Designing a nanobody against a DUF2147 protein

The target is a DUF2147 domain-containing protein from a Cytophagales bacterium. Its site consists mostly of strands and loops rich in aspartate and glutamate, together with a stretch near the start of the chain.

Target sequence: MKSLLIILGLTLIGQSALAQQTGSIEGKWRDNEKNAVVLIYKQDGKYYGKLVAADDPKKNAHIQQNTIIVLDAFEWEEDDEYCCGTLYQPEEDRRLDGSLELLDNNTLEVTGYWGWFSGSRDWTRIKD

Starting nanobody sequence: QVQLVESGGGLVQAGGSLRLSCAASGSVFDFKTMGWYRQAPGKQREVVATSTRRGTTNYADSVKGRFTISRDNDKNTVDLQMNNLKPEDTADYYCRATARISASGRATYWGQGTQVTVSS

Structure prediction before any mutation:
Amino acid sequence: MKSLLIILGLTLIGQSALAQQTGSIEGKWRDNEKNAVVLIYKQDGKYYGKLVAADDPKKNAHIQQNTIIVLDAFEWEEDDEYCCGTLYQPEEDRRLDGSLELLDNNTLEVTGYWGWFSGSRDWTRIKD
Amino acid sequence: QVQLVESGGGLVQAGGSLRLSCAASGSVFDFKTMGWYRQAPGKQREVVATSTRRGTTNYADSVKGRFTISRDNDKNTVDLQMNNLKPEDTADYYCRATARISASGRATYWGQGTQVTVSS
């Protein structure tokens, strides 16, 4: 991790422990339900995820010819949580408000919101 | 309505130990970060220790090695084991918990506090 963001929970000021980002979501992740690979990267202080592989040759050809952003403009919020971005589901052409939580070094919980409801799924980190 | 209730405070001699407990009640079951804060007379409230849902902990420098935070996500409890207590640890201790209420929003809950007094 090249930068350590130190955020003091500003309910109290002092020489105390600081809340900080505890892990990185950057890298390759498998969307386990779609059998697709997403590369998460940081640009201009926000996090994006683009499709880089799928298990269907037609989808792979499309991905090679087009940039498909499935995580759009997520912001680190506190600890392991990211907020305020948009999830894009290309097969349904559907966009949802989303949040992300790093559940461990290799598991990312991806949550979509619609009205009063939410739904989550886990993505698994792909190591090189 | 979520309520956080602290217990375990009291009077203890320097070098002694206390264990604080915080239990949550109400309809919110999935807290994210939970933690302990303290406020000494005439001072601002400060963070003591925090624990994320996955169990990553952070401690104030003044308590590292002496205090241990632990949590039970099934019971929505967070405890603070305080060892080798010093008079400067004297304060009101407050439990804090957060929960996500929307894609962009979180709620923060505080307990009413428990007093710890460390005599020399």

Residues are numbered sequentially along each chain, not by an antibody scheme. Every structure and outcome here is a computed view of the interface, and none is a laboratory measurement. Each trial makes replacements in the template, the best nanobody so far, and they carry forward only if the variant outperforms it.

1. What happens with R54Q and R106H, when binder Arg54 forms a salt bridge with target Asp80 and binder Arg106 pairs with target Glu77, Glu78 and Glu81? The variant is predicted to bind worse and cannot be placed reliably on the target. Losing positive charge at an acidic site is a plausible cause, though either replacement could be responsible.

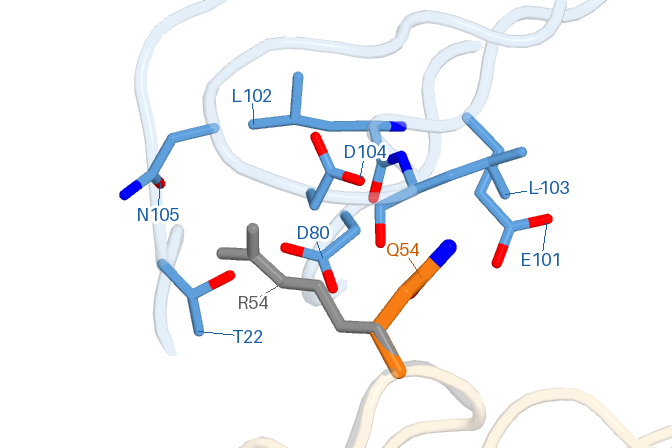
R54Q is laid onto the template's pose, with the old side chain gray, the new one orange, and target residues including Thr22, Asp80 and Leu103 blue. Only one of the repeated predictions is pictured each time, with dashes for its possible hydrogen bonds; some don't hold up in repeat predictions, and the text doesn't count them.

2. Binder Lys32 pairs with target Glu101, while binder Ser104 grazes target Glu77, Cys83 and Cys84. What do K32R and S104Y do? Predicted binding is about the same. The pose shifts, Arg32 adds a salt bridge to target Glu81, and Tyr104 hydrogen-bonds to target Asp97, so added contacts need not mean a better design.

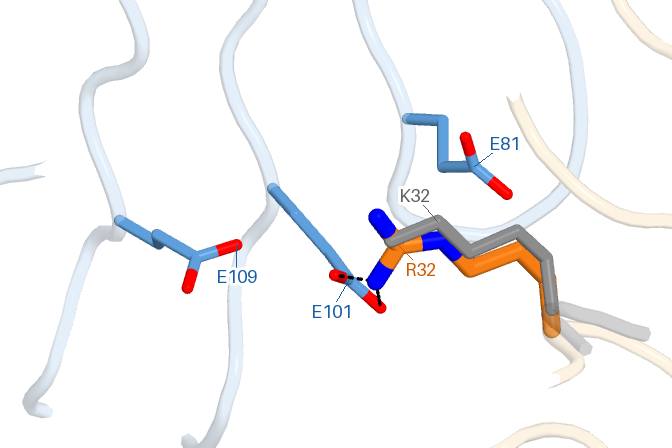
K32R is shown with target Glu81, Glu101 and Glu109.

3. How about T56S and Y59F, where binder Thr56 rests on target Thr22 and binder Tyr59 has no lasting partner? The prediction hardly moves. Ser56 lets go of Thr22, and binder Arg54 loses a hydrogen bond to it, suggesting that these contacts contribute little.

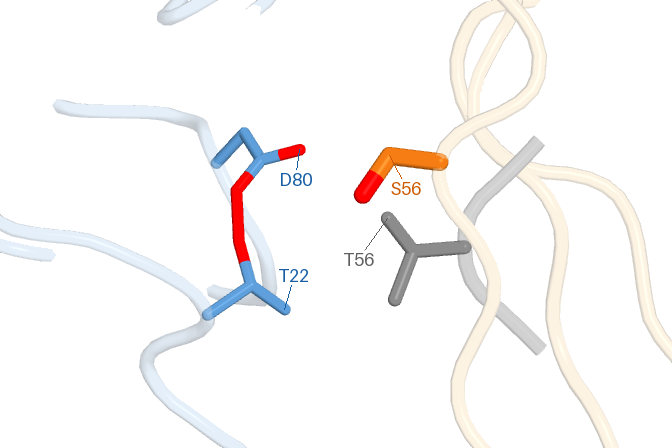
T56S is shown with target Thr22 and Asp80.

4. Binder Asn58 brushes target Ala17, Leu18 and Gln20, and binder Ser102 brushes target Tyr113. Where do N58Q and S102F lead? The variant matches the template in silico, more or less. Although both side chains are larger, Gln58 only skims Ala17 and Phe102 only skims Tyr113.

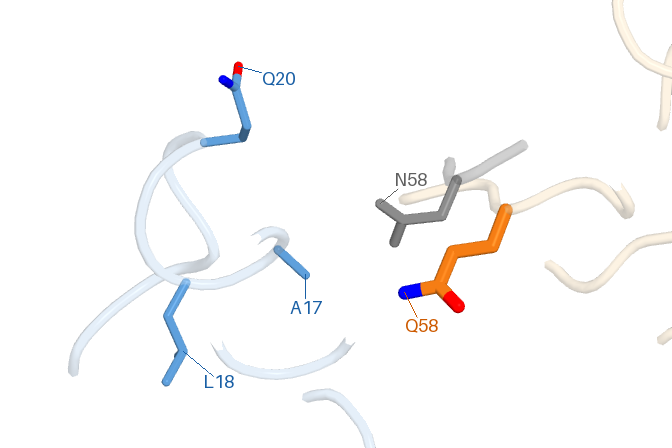
N58Q appears beside target Ala17, Leu18 and Gln20.

5. What follows from R54I and S104R? Besides its salt bridge, binder Arg54 hydrogen-bonds to target Thr22 and lies along target Leu102, Leu103 and Asp104, whereas binder Ser104 makes only glancing contacts. Predicted binding holds about level. In a shifted pose, Ile54 leans on target Leu103 and Arg104 on target Cys84, which may offset the lost polar contacts.

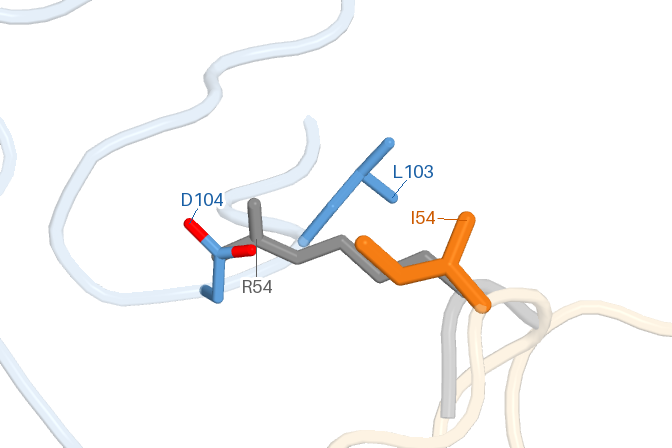
R54I is shown near target Leu103 and Asp104, with the old binder laid onto the new pose.

6. With binder Ser102 just reaching target Tyr113, and binder Arg106 among the target's glutamates, how do S102P and R106N fare? The variant underperforms in silico and yields no trustworthy pose. As in trial 1, position 106 loses its charge, but proline could also distort this loop, CDR3.

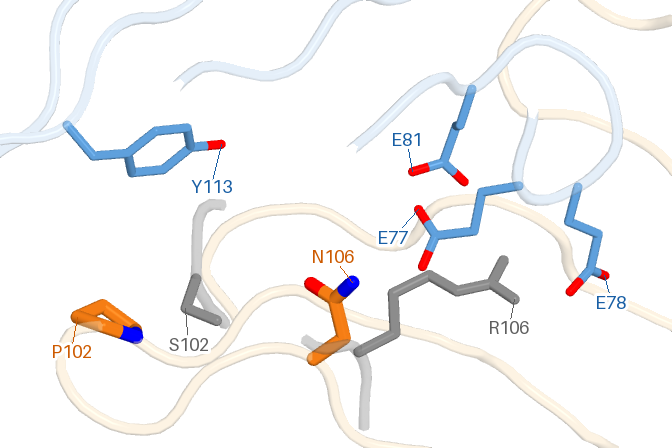
R106N and S102P are laid onto the template's pose near target Glu77, Glu78, Glu81 and Tyr113.

7. What if R54Q comes with N58T, altering the arginine on target Asp80 and the asparagine near target Gln20? Predicted binding is essentially unchanged. The pose moves, Gln54 meets target Leu103, and Thr58 grazes target Gln20 and Thr22. Since R54Q is tolerated here, R106H becomes the likelier cause of the loss in trial 1.

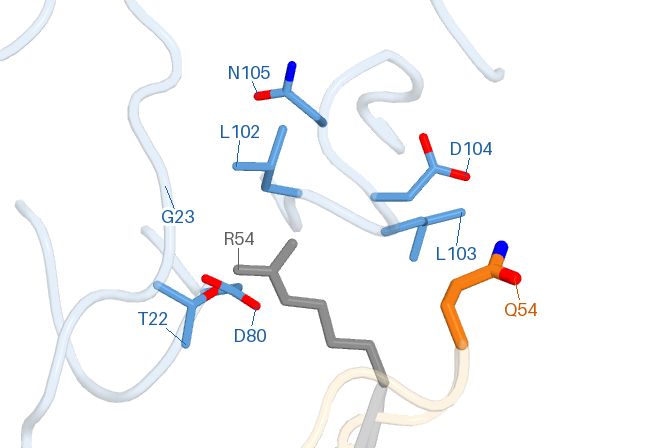
R54Q is shown with target residues including Thr22, Asp80 and Leu103.

8. Binder Thr56 touches target Thr22, and binder Arg106 engages target Glu77, Glu78 and Glu81. What comes of T56S and R106K? The variant is predicted to bind about as well. Ser56 scarcely reaches Thr22, while Lys106 keeps salt bridges to Glu78 and Glu81. Set beside the histidine and asparagine variants, this suggests that positive charge is what counts at position 106.

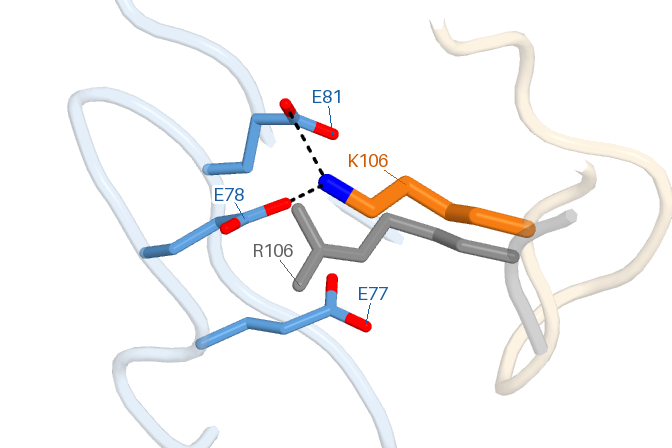
R106K faces target Glu77, Glu78 and Glu81.

9. Binder Arg100 pairs with target Glu77 and Glu81, and binder Ala103 nestles against target Asp97, Gly98 and Tyr113. How do R100H and A103Y perform? Together they are predicted to weaken binding, leaving the pose uncertain. Lost salt bridges, a ring too bulky for alanine's place, or both could explain it.

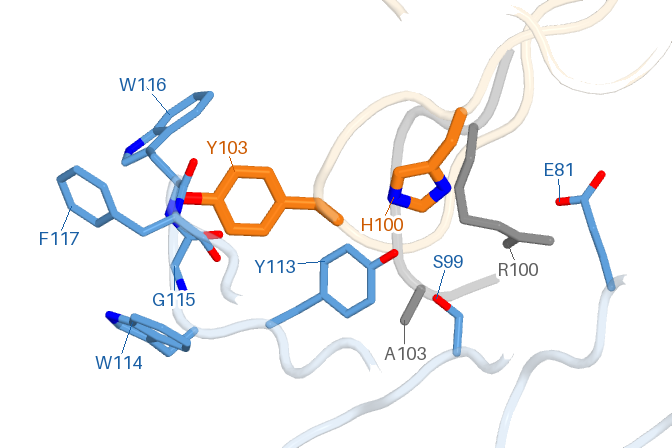
R100H and A103Y are laid onto the template's pose near target residues including Glu81, Ser99 and Tyr113.

10. What about T56L and N58Y, with binder Thr56 on target Thr22 and binder Asn58 at the fringe of target Gln20? The variant is predicted to bind better and becomes the template. The pose shifts, Leu56 contacts target Thr22, Leu102 and Asp104, and Tyr58 lies against Gln20 and Thr22, hydrogen-bonding to the former. Binder framework residues Tyr37 and Val47 also meet target Leu18 and Gln20, respectively. Broader packing probably outweighs the hydrogen bonds lost elsewhere, though neither replacement can be credited alone.

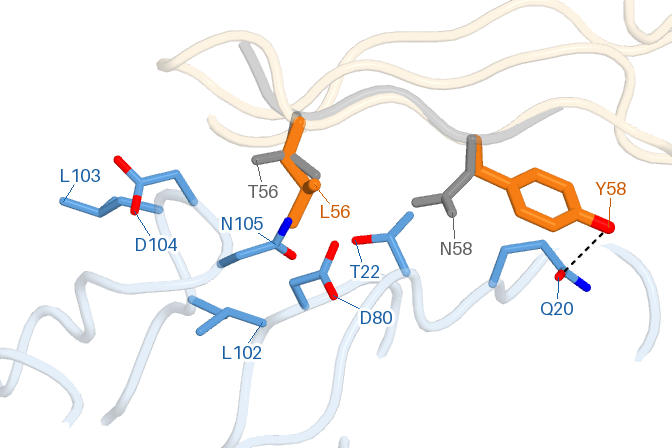
T56L and N58Y are shown near target Gln20, Thr22, Leu102 and Asp104, with the old binder laid onto the new pose.

11. Binder Arg53 forms salt bridges with target Glu101 and Glu109. What does R53F do by itself? It is predicted to weaken binding. Phe53 finds no stable contact, presumably because an uncharged ring offers those carboxylates little.

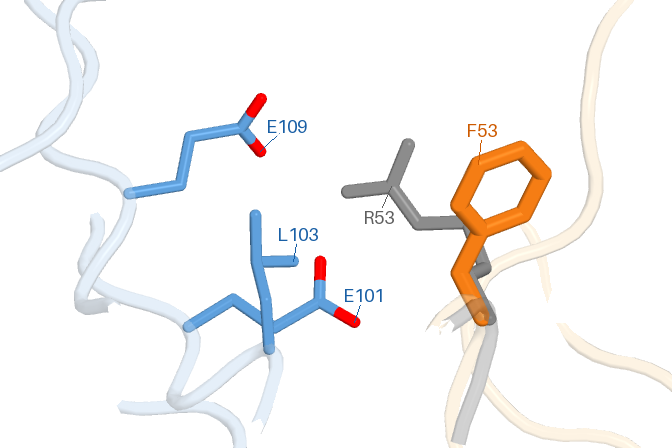
R53F is shown with target Glu101, Leu103 and Glu109.

12. And if R53F, at the same glutamates, is joined by L56I, where binder Leu56 touches target Thr22, Leu102 and Asp104? This variant also underperforms in silico. Ile56 keeps leucine's partners while Phe53 again sits idle, so the missing arginine is the likely cause.

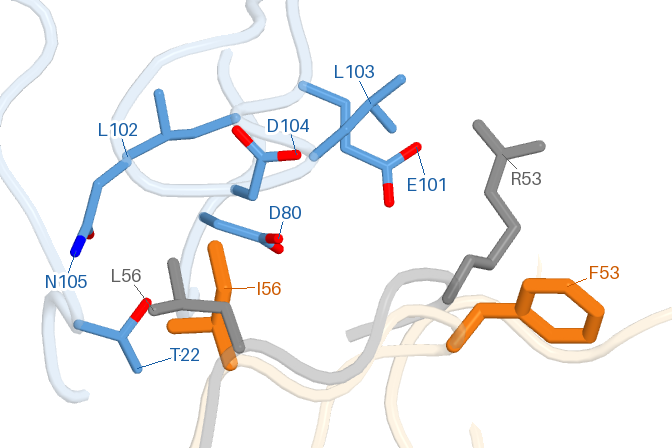
L56I and R53F appear with target residues including Thr22, Glu101, Leu102 and Asp104.

13. Binder Thr52 now sits against target Asp80 and hydrogen-bonds to the backbone of target Leu103, while binder Ser102 still grazes target Tyr113. What do T52M and S102Y bring? The variant is predicted to bind worse. Met52 contacts target Asp79 instead, and Tyr102 remains marginal. Binder Arg96 and Arg106 lose their salt bridges to Asp79, and binder Tyr58 its hydrogen bond to target Gln20. The longer methionine may unsettle this network, but its effect is not isolated.

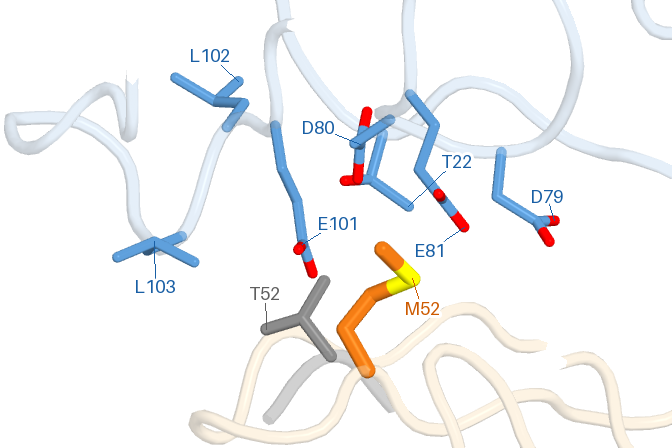
T52M is shown with target residues including Asp79, Asp80 and Leu103.

14. In this template, binder Arg54 touches target Leu103 and pairs with target Asp122, and binder Ser104 hovers by target Cys84. How do R54L and S104R turn out? They are predicted to strengthen binding, and both carry forward. Leu54 fits against target Leu103, Asp104 and Thr107 and makes a main-chain hydrogen bond with Leu103, which binder Arg53 now touches too. Arg104 meets Cys84, as it does without net gain in trial 5. Leucine's fit is thus an appealing explanation, although the templates also differ.

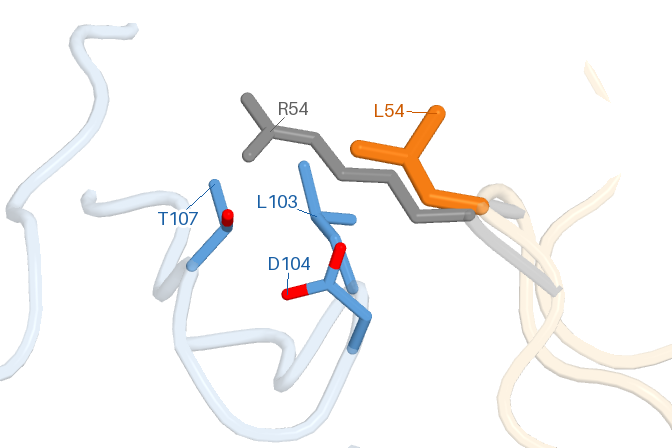
R54L is shown near target Leu103, Asp104 and Thr107, with the old binder laid onto the new pose.

15. Binder Lys32 lies against target Glu81 and forms salt bridges with target Glu101 and Glu109. What is the effect of K32S? The variant outperforms the template in silico and takes its place. Ser32 simply hydrogen-bonds to Glu101, so the contacts do not explain the gain. Perhaps a short, neutral side chain interferes less with binder Arg53, which uses the same glutamates.

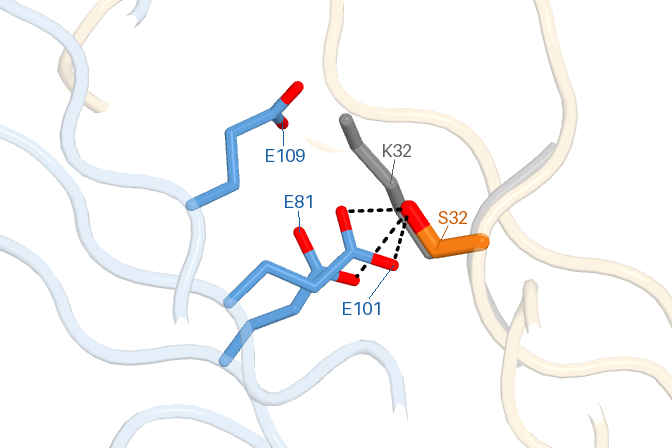
K32S is shown with target Glu81, Glu101 and Glu109.

16. What does G105R do, given that binder Gly105 has no consistent contact with the target? Predicted binding stays much the same. Arg105 finds no partner either, suggesting that extra charge does little unless it reaches an acidic group.

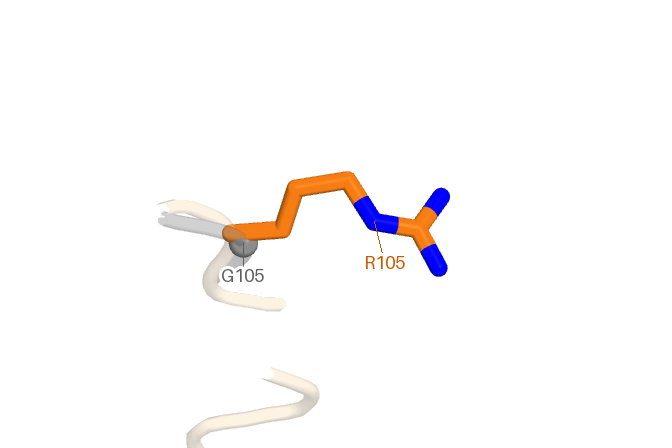
G105R is shown with no target residue close enough to draw.

17. Binder Arg53 engages target Glu101, Glu109 and Leu103, and binder Tyr58 rests on target Gln20. What results from R53G and Y58L? The pair is predicted to weaken binding. Gly53 hardly reaches Glu101 and Leu103, while Leu58 contacts Gln20 and target Thr22. In light of trial 11, the lost salt bridges are the likelier cause.

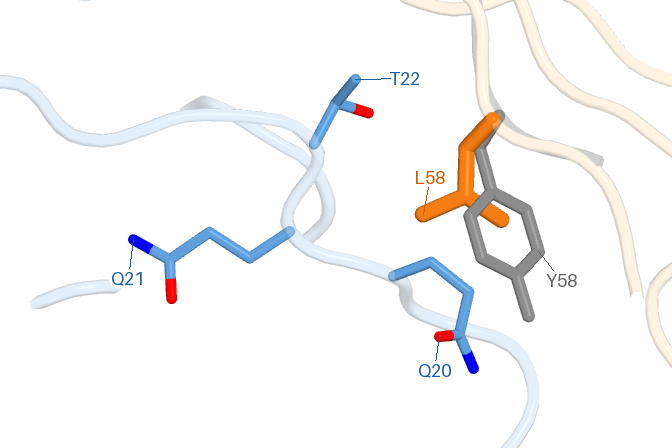
Y58L is shown with target Gln20, Gln21 and Thr22.

The best design is the template from trial 15. It carries K32S, R54L, T56L, N58Y and S104R, has a confidently modelled interface, and is predicted to bind far better than the starting nanobody.

Final sequence: QVQLVESGGGLVQAGGSLRLSCAASGSVFDFSTMGWYRQAPGKQREVVATSTRLGLTYYADSVKGRFTISRDNDKNTVDLQMNNLKPEDTADYYCRATARISARGRATYWGQGTQVTVSS

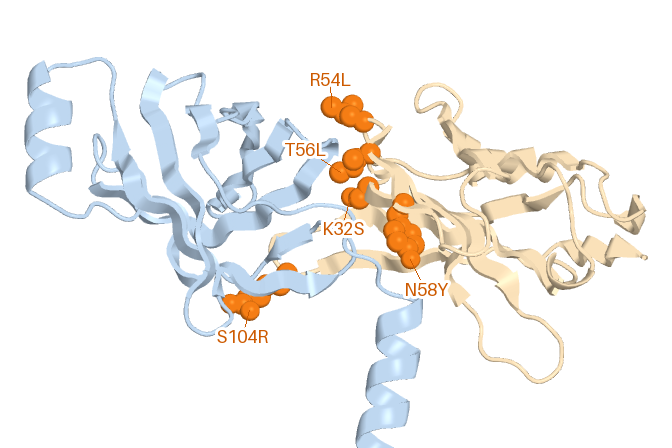
The final complex shows the target in pale blue, the binder in pale orange, and side chains that differ from the start as orange spheres.

What, then, does this target want from a binder? The predictions favor positive charge that meets its acidic residues directly. Binder Arg53 pairs with target Glu101 and Glu109, while binder Arg96, Arg100 and Arg106 together cover target Glu77, Glu78, Asp79 and Glu81. Lysine appears to serve at position 106 as well.

Beside these salt bridges, the predictions favor close packing from CDR2: leucines at binder positions 54 and 56 against the target's surface around Leu103, Asp104 and Thr22, and tyrosine at 58 against target Gln20, though each arrives as part of a pair. Small hydroxyl side chains suit binder positions 32 and 52. The predictions argue most clearly against removing Arg53 and, less certainly, against neutralizing binder positions 100 and 106 or enlarging 52 and 103. Bulk or charge that makes little contact, as at binder positions 102 and 105, brings no predicted benefit.